# Substitutions in a minibinder against a Cryptococcaceae GAF domain-containing protein

The binder covered an exposed strand of the target, a GAF domain-containing protein from Cryptococcaceae, together with its extended C-terminal tail and part of an N-terminal segment. All structures and all changes in affinity described here were computed, not measured.

Target sequence: MTVPNTRIIKPLISGDNAPGFEELVEKASRTFGFLNLTILAWRAERGSLVRIYSTHPADYPVGGEKVMPPEAEWLQTVIIGQRPHTLWTADEIKRYYNDANEILAMGAGALLCVPVISEGKTLGALNFINKGYTEKDLKAMQELAPRAVASFEQLREEMDVHKETPVQG

Starting 72-residue binder: MSEFEIFLKALAKPFRKKMERIEKGEFDAQYVKIGYDGKTIYIYLFKEDGQFMLKYEEEDEDFVRKLKEFLK

The two are predicted to dock like this:
């Protein structure tokens, strides 16, 4: 009882990774590696993506939600089209993202994203950043993605109600 | 200051950082999971009409009210 909950402050303030992805992340590390790995859940009812896993949560926090414009190229490719989104070079990353400085500062030379699909529905996506990737790496990423399905299906959506208040009021 | 108030004070700074990320357009909202005293508390932080808002479960109303005091 002398040191209750001191560990809770740090993990909860920075956000906790969703459970069940550790084996998948380790396999990715051994097979093709990454400087950074994030996992996004697709919330079709909101038209949004939520980051549920991050290897670098200080820079890529868990729990952030981004509402996607329906015509966004990434959304149409990955979520709707169920195809990989690929940026194979640092120049491509720089051209695609107006504020790519943080990504490039970690040494990024490729940013590849593969959808996680179950029974024709996109559950989310896996994002991989490294100094470089090959077509064989992309194929390995695509073969890895189905392993995430069970863990996606066990996600709990932990906000669905109910009281609402201004922060300042 | 109670242990609870120390916890809330420590939570306020990273919470404000989440607000800054939303203000910069990095996210539109942030799910926040808070554990205290064996209980898990979920807060959805977002902006509406230029104002930061908290959405939460009814049983957590007192926690949210006290947290807001440290977000001033």
């Amino acid at each position: 009882m002398t040191v209750p909950n001191t560990r809770i402050i740090k993990p909860l303030i920075s956000g906790d990774n969703a459970p069940g992805f550790e084996e998948l992340v380790e396999k990715a590390s051994r097979t093709f590696g990454f400087l950074n790995l994030t996992i996004l859940a697709w919330r079709a009812e909101r038209g949004s993506l939520v980051r549920i896993y991050s290897t670098h949560p200080a820079d890529y926090p868990v729990g952030g939600e981004k509402v996607m414009p329906p015509e966004a190229e990434w959304l149409q490719t990955v979520i709707i089209g169920q195809r990989p989104h690929t940026l194979w070079t640092a120049d491509e990353i720089k051209r695609y993202y107006n504020d790519a400085n943080e990504i490039l500062a970690m040494g990024a030379g490729a940013l590849l994203c593969v959808p996680v699909i179950s029974e024709g529905k996109t559950l989310g996506a896996l994002n991989f950043i490294n100094k470089g990737y090959t077509e064989k790496d992309l194929k390995a990423m695509q073969e890895l993605a189905p392993r995430a399905v069970a863990s996606f299906e066990q996600l709990r959506e932990e906000m669905d109600v109910h009281k609402e208040t201004p922060v300042q009021g | 200051m109670s242990e609870f108030e120390i916890f809330l004070k420590a939570l306020a700074k990273p919470f404000r950082k989440k607000m800054e990320r939303i203000e910069k357009g990095e996210f539109d909202a942030q799910y926040v999971k808070i554990g205290y005293d064996g209980k898990t508390i979920y807060i959805y932080l977002f902006k509406e009409d230029g104002q930061f808002m908290l959405k939460y479960e009814e049983e957590d109303e007192d926690f949210v009210r006290k947290l807001k005091e440290f977000l001033k």

Each variant was made from, and compared with, the best design so far, called the working design. All substitutions were in the binder.

## A10M/K18L/Q51H

In the first helix, Ala10 grazed target Ile9 and Lys18 hydrogen-bonded to the target's Ile13 backbone; Gln51, in the third strand, lay against target Pro166. Predicted affinity fell sharply. No reliable binding mode emerged, leaving the responsible substitution unidentified.

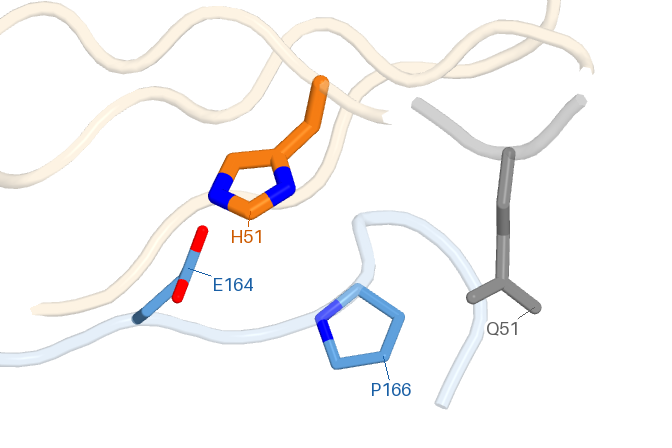
Q51H overlaid on the working pose near target Glu164 and Pro166, with the old side chain gray, the new one orange and target residues blue. These views use one predicted model apiece and draw its polar contacts as dashes; only those that persist from model to model count as bonds in the text.

## G35E/Y42F/Y44R

Gly35, in the first strand, brushed target Ile8. In the second, Tyr42 met target Met159, and Tyr44 hydrogen-bonded to target Arg46 and Glu65. The predicted loss was large, and the binder's placement became uncertain. An arginine near target Arg46 may have been repelled, although that substitution was not isolated.

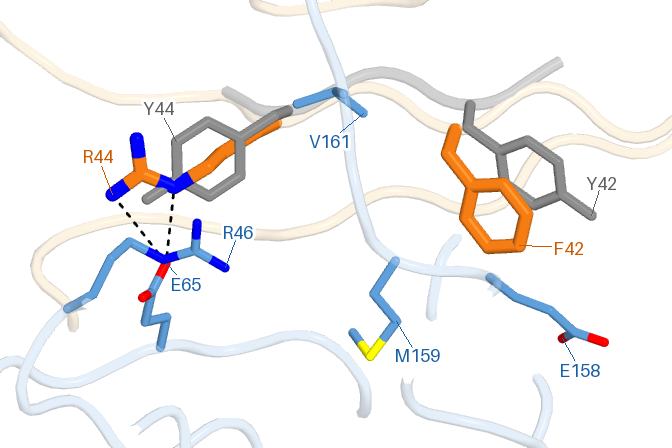
Y44R and Y42F with target Arg46, Glu65, Glu158 and Met159.

## L45I/K55I/E58Q

Strand residues Leu45 and Lys55 touched target Val167 (faintly) and Val161, respectively, while loop residue Glu58 rested against target Lys163. The modelled interface deteriorated severely, with no dependable pose. Removing charges beside the target's charged tail could have contributed.

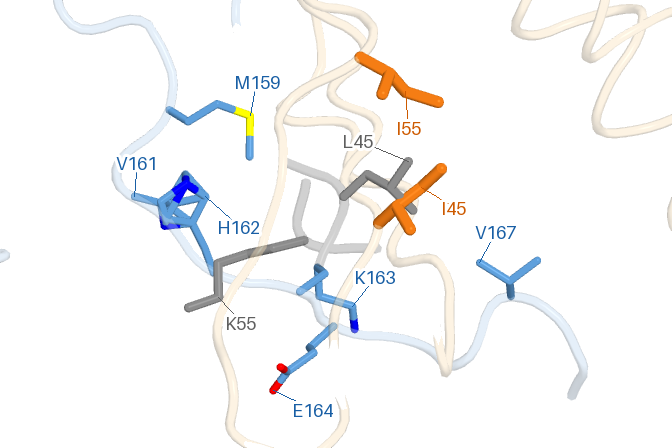
K55I and L45I overlaid on the working pose near target Val161, Glu164 and Val167.

## F52W

Phe52, in the third strand, paired its backbone with target Val167 and leaned against that residue. Tryptophan was expected to hurt greatly. The complex could not be modelled with confidence; the larger indole may not have fitted beside the tail.

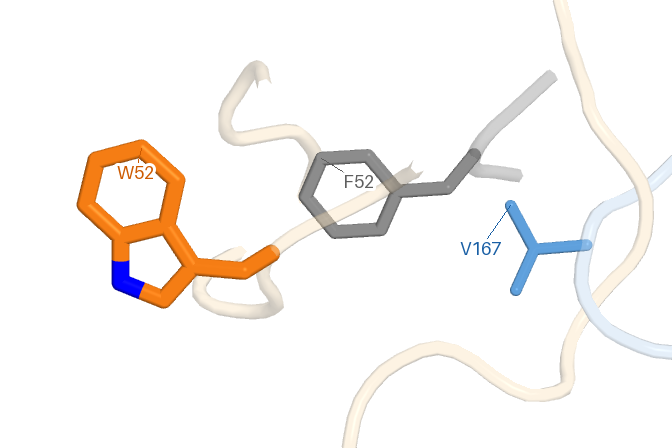
F52W overlaid on the working pose beside target Val167.

## P14M

Pro14, in the first helix, contacted target Ile13. The predicted effect was negative. Methionine found no stable partner, binder Gln30 lost its contacts with target Gly63, and binder Lys55 moved from target Val161 to His162. These distant shifts suggested a repositioned binder rather than a purely local effect.

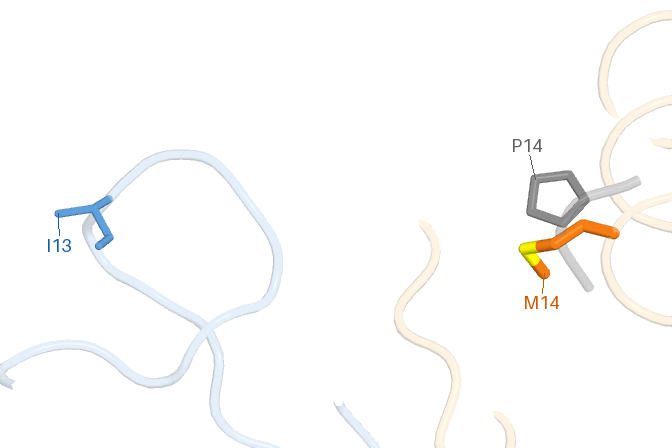
P14M beside target Ile13.

## F27Y/Y31R/K55W

Loop residue Phe27 lay against target Arg51, Pro61 and Gly64. Tyr31, in the first strand, hydrogen-bonded to target Arg43 and the Gly63 backbone and touched Val50 and Glu65; Lys55 met target Val161. Predicted affinity fell steeply, and no credible pose remained. Placing arginine beside target Arg43 was one plausible cause.

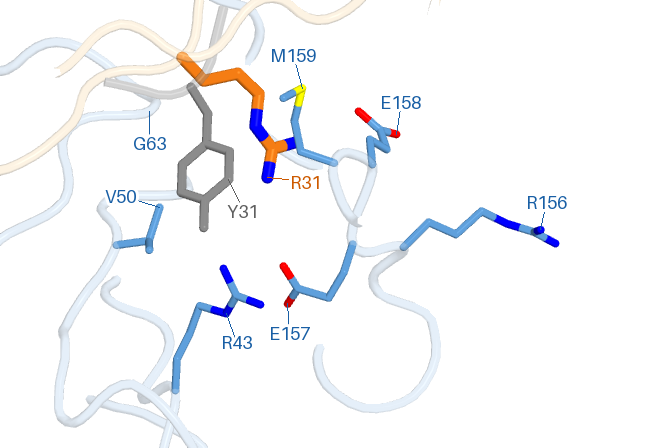
Y31R overlaid on the working pose near target Arg43, Val50 and Gly63.

## D28N/A29I/Y44R

Asp28 and Ala29 paired the first strand's backbone with target Glu65, and Asp28 also engaged target Lys66 and Val67. Tyr44 bridged target Arg46 and Glu65. A large predicted loss followed, without a well-defined complex. Y44R had again accompanied a loss, though never as the only change.

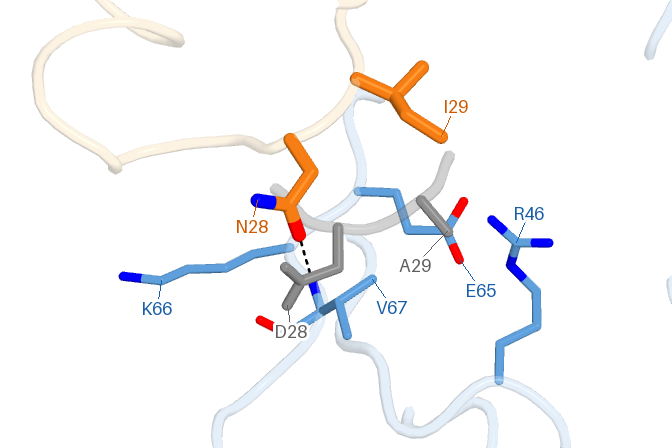
D28N and A29I with target Arg46, Glu65, Lys66 and Val67.

## I34V

Ile34, in the first strand, had only marginal contact with target Leu12. The predicted effect was strongly negative, and the binder no longer docked convincingly. So faint a contact did not explain this; the missing methyl group may have supported the binder's own fold.

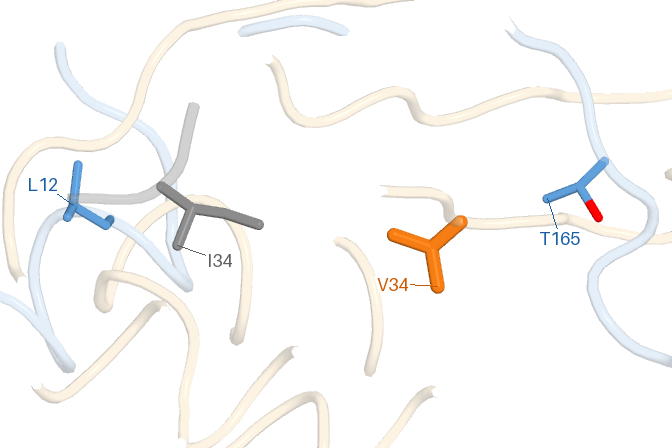
I34V overlaid on the working pose near target Leu12 and Thr165.

## F27Y/Y42F/E57K

Phe27 sat against target Arg51, Pro61 and Gly64, Tyr42 against target Met159, and loop residue Glu57 against target Val161. Predicted affinity rose, and this variant became the working design.

Tyr27 hydrogen-bonded to target Arg51 and touched Gly64 and Lys66. Phe42 contacted target Glu158 as well as Met159, while Lys57 retained target Val161 and hydrogen-bonded to the Glu158 backbone. Binder Arg21 and Gly25 lost their hydrogen bonds to the target. The added hydroxyl probably suited Arg51, and a positive charge the acidic stretch around Glu158, but no substitution could be credited individually.

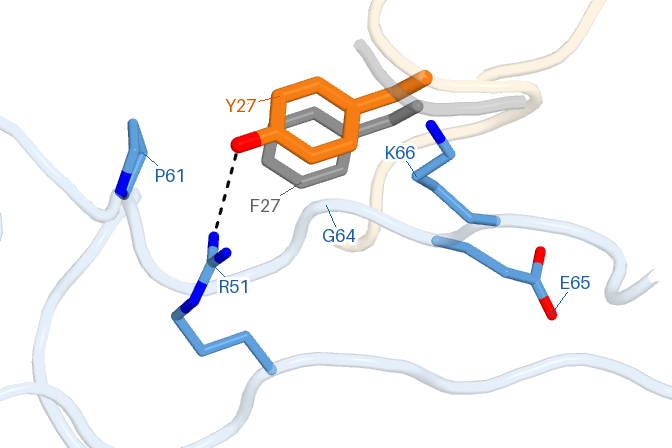
F27Y with target Arg51, Pro61, Gly64 and Lys66.

## F7N/A29G/Q30Y

Phe7, in the first helix, now contacted target Ile8, Lys10 and Pro11. Ala29 paired with target Glu65, and Gln30 hydrogen-bonded to the target backbone at Val62 and Gly63. The modelled interface deteriorated badly and yielded no trustworthy pose. Glycine may have loosened the pairing strand, or asparagine forfeited hydrophobic contact.

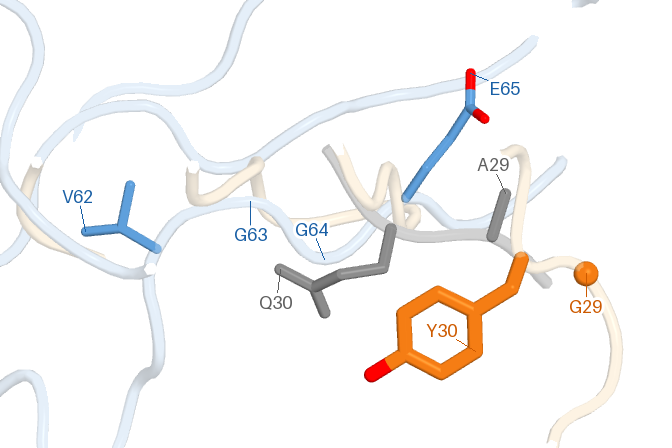
Q30Y and A29G overlaid on the working pose along target Val62 to Glu65.

## D28T/F42A/E61D

Asp28 engaged target Glu65, Lys66 and Val67; Phe42 covered target Glu158 and Met159; and Glu61, in the second helix, formed a salt bridge with target Lys163. The combination was expected to hurt considerably. Asp61 kept the bridge and Thr28 the backbone pairing, but Thr28 lost target Lys66 and the Val67 hydrogen bond. Ala42 scarcely reached the target, and binder Gln30 released target Val62 and Gly63. Poorer packing and a disturbed strand edge were plausible causes.

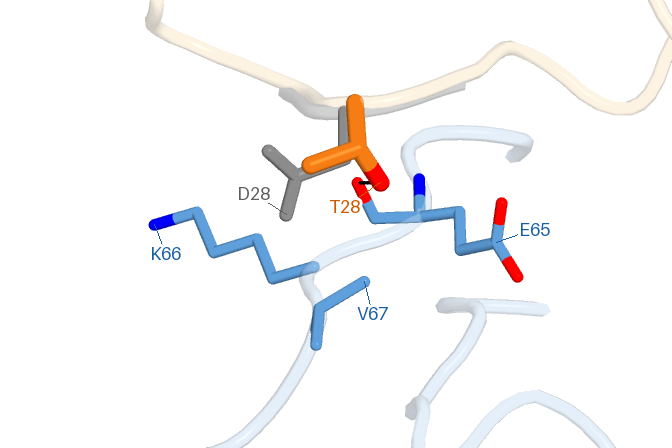
D28T with target Glu65, Lys66 and Val67.

## K18L/K33R/Y56F

Lys18 now hydrogen-bonded to target Ser14, while Lys33, in the first strand, engaged target Ser14, Asp16 and Asn17. Tyr56, in the third, paired with the target backbone at His162 and Lys163 and lay along Lys163 to Thr165. Predicted affinity fell markedly. With the binding mode unresolved, the contributions could not be separated.

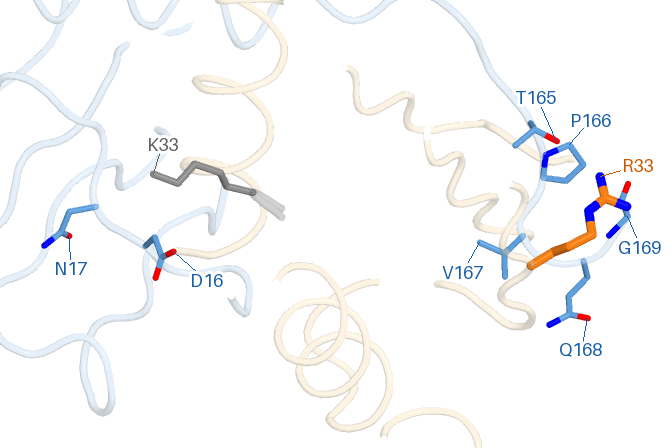
K33R overlaid on the working pose near target Asp16 and Asn17.

## Y56F

This substitution removed only the hydroxyl from Tyr56, which lay along target Lys163 to Thr165. The predicted loss was again large, with no reliable pose, so Y56F alone could have accounted for the preceding result. The contacts did not explain why, since this residue's hydrogen bonds to the target used its backbone.

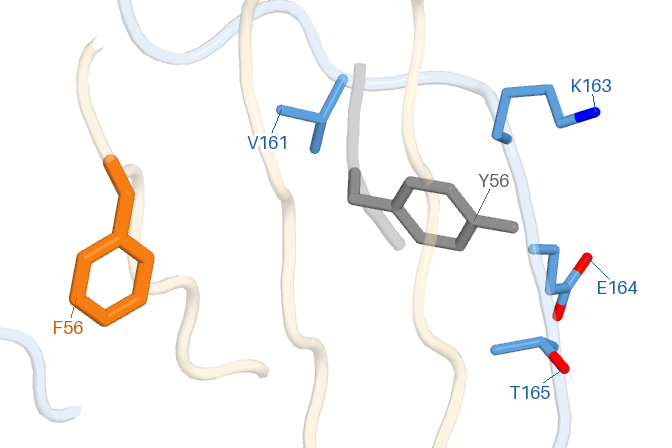
Y56F overlaid on the working pose near target Lys163, Glu164 and Thr165.

## K72Q

The binder's terminal Lys72 just reached target Gln168. Predicted affinity was essentially unchanged, and the substitution was not retained. Gln72 hydrogen-bonded to the target backbone at Val167 and Gly169, while binder Asp28 lost contact with target Lys66. Bonds between exposed chain ends probably added little.

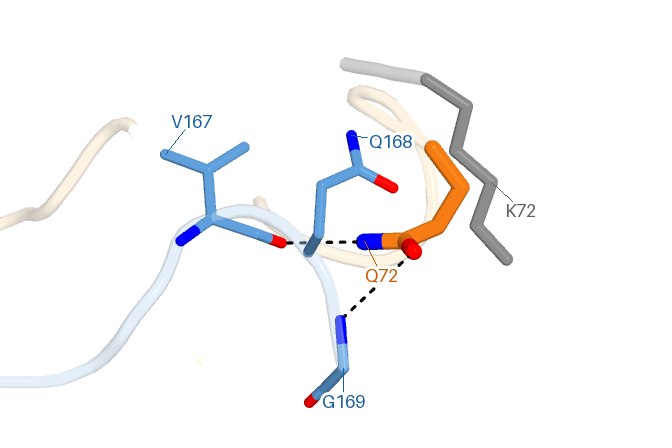
K72Q with target Val167, Gln168 and Gly169.

## F7A/E58I/L71F

Phe7 rested against target Ile8, Lys10 and Pro11, Glu58 against target Lys163, and Leu71, in the second helix, against target Val167. The predicted effect was severely negative, and the pose was indeterminate. Lost aromatic contact, lost charge complementarity or crowding at Val167 could each have mattered.

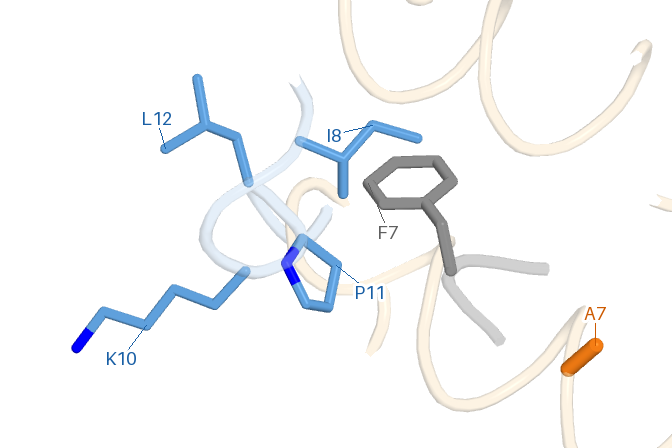
F7A overlaid on the working pose near target Ile8, Lys10 and Pro11.

## P14G

Pro14 still contacted target Ile13 in the working design. The modelled interface improved, and the substitution was carried forward. Gly14 made no lasting target contact, but binder Met19 reached target Val167, binder Lys55 formed a salt bridge with target Glu164, and binder Lys57 hydrogen-bonded to the target's Glu157 backbone. Binder Asp28 lost target Lys66.

Methionine had also given up Ile13 and replaced proline, so neither change alone explained the gain. Glycine's small size or flexibility may have let the helix settle differently, although the two were tested in different backgrounds.

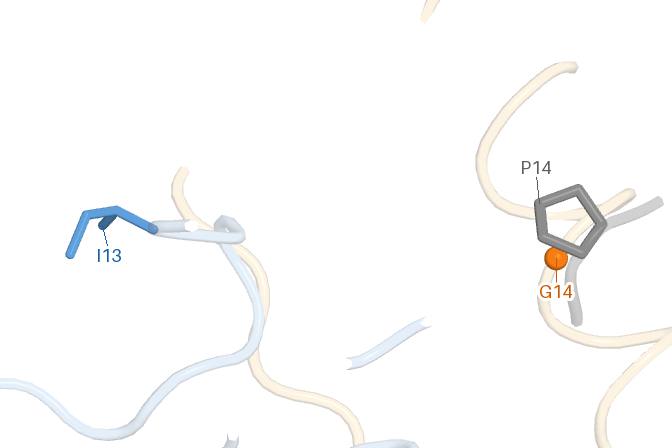
P14G beside target Ile13.

## K33R/K55E/K72Q

Lys33 touched target Asp16 and Pro19, Lys55 met target Val161 and formed a salt bridge with Glu164, and Lys72 skimmed target Gln168. A large predicted loss resulted. The pose shifted: Arg33 kept only target Pro19, Gln72 had no stable partner, and binder residues 54, 56 and 57 lost contacts. Glu55 put a negative charge beside target Glu164, making repulsion a likely, though not isolated, cause.

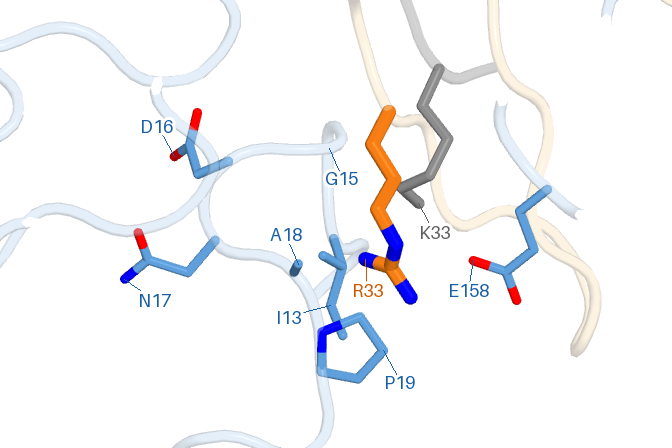
K33R with target Asp16 and Pro19.

## F42H/F46L/K68G

In the second strand, Phe42 contacted target Leu155, Glu158 and Met159, and Phe46 met target Glu164. Lys68, in the second helix, hydrogen-bonded to target Thr165 and the Pro166 and Gly169 backbones. Predicted affinity fell far below that of the working design. His42 engaged only target Glu158, Leu46 lost Glu164, and Gly68 no longer held the tail. Binder Tyr31 also lost target Arg43 and Val50. New hydrogen bonds from binder His42, Tyr44 and Gln51 apparently did not compensate.

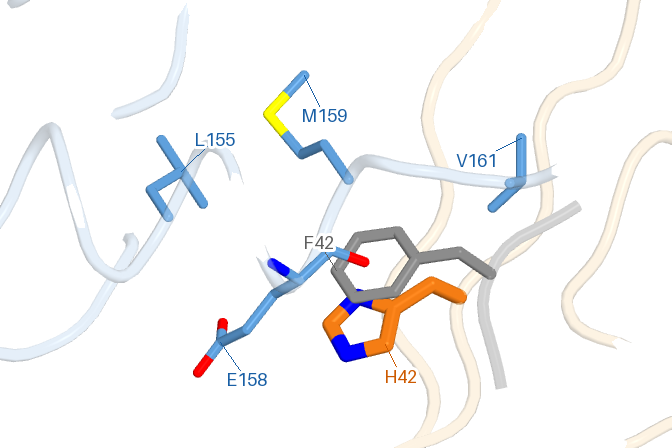
F42H with target Leu155, Glu158, Met159 and Val161.

## Final design and interface preferences

The best design, P14G/F27Y/Y42F/E57K, had a confidently modelled interface and a large predicted gain over the start.

Final sequence: MSEFEIFLKALAKGFRKKMERIEKGEYDAQYVKIGYDGKTIFIYLFKEDGQFMLKYKEEDEDFVRKLKEFLK

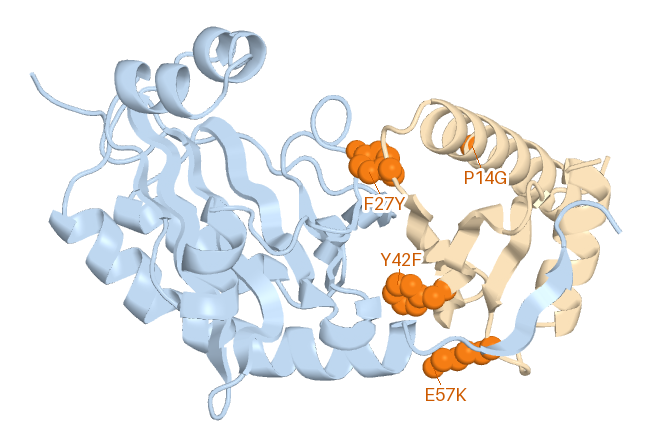
The whole final complex, with the target pale blue, the binder pale orange and side chains differing from the start as orange spheres.

The predictions favored backbone pairing at two sites: binder residues 28, 29 and 31 with target Gly63 and Glu65, and binder residues 52, 54 and 56 with the target's tail from His162 to Val167. Around the first, they favored tyrosines at binder positions 27, 31 and 44, hydrogen-bonding to target Arg51, Arg43 and Glu65, respectively, with Asp28 and Gln30 bonding to the target backbone.

Along the tail, the preferred binder surrounded target Val167 with hydrophobic Met19, Phe52, Leu54 and Leu71, and set Phe42 against the preceding Leu155 and Met159. Its Lys55 and Lys57 faced acidic target residues, Glu61 balanced target Lys163, and Lys68 held the tail's end. At position 14, glycine was favored over proline.

Single substitutions argued against Trp52, Phe56, Val34 and Met14 in the binder, showing that even conservative changes could carry large predicted losses. Combined substitutions argued more tentatively against arginine at 31 or 44, an acid at 55, and small or polar residues at 7 or 42.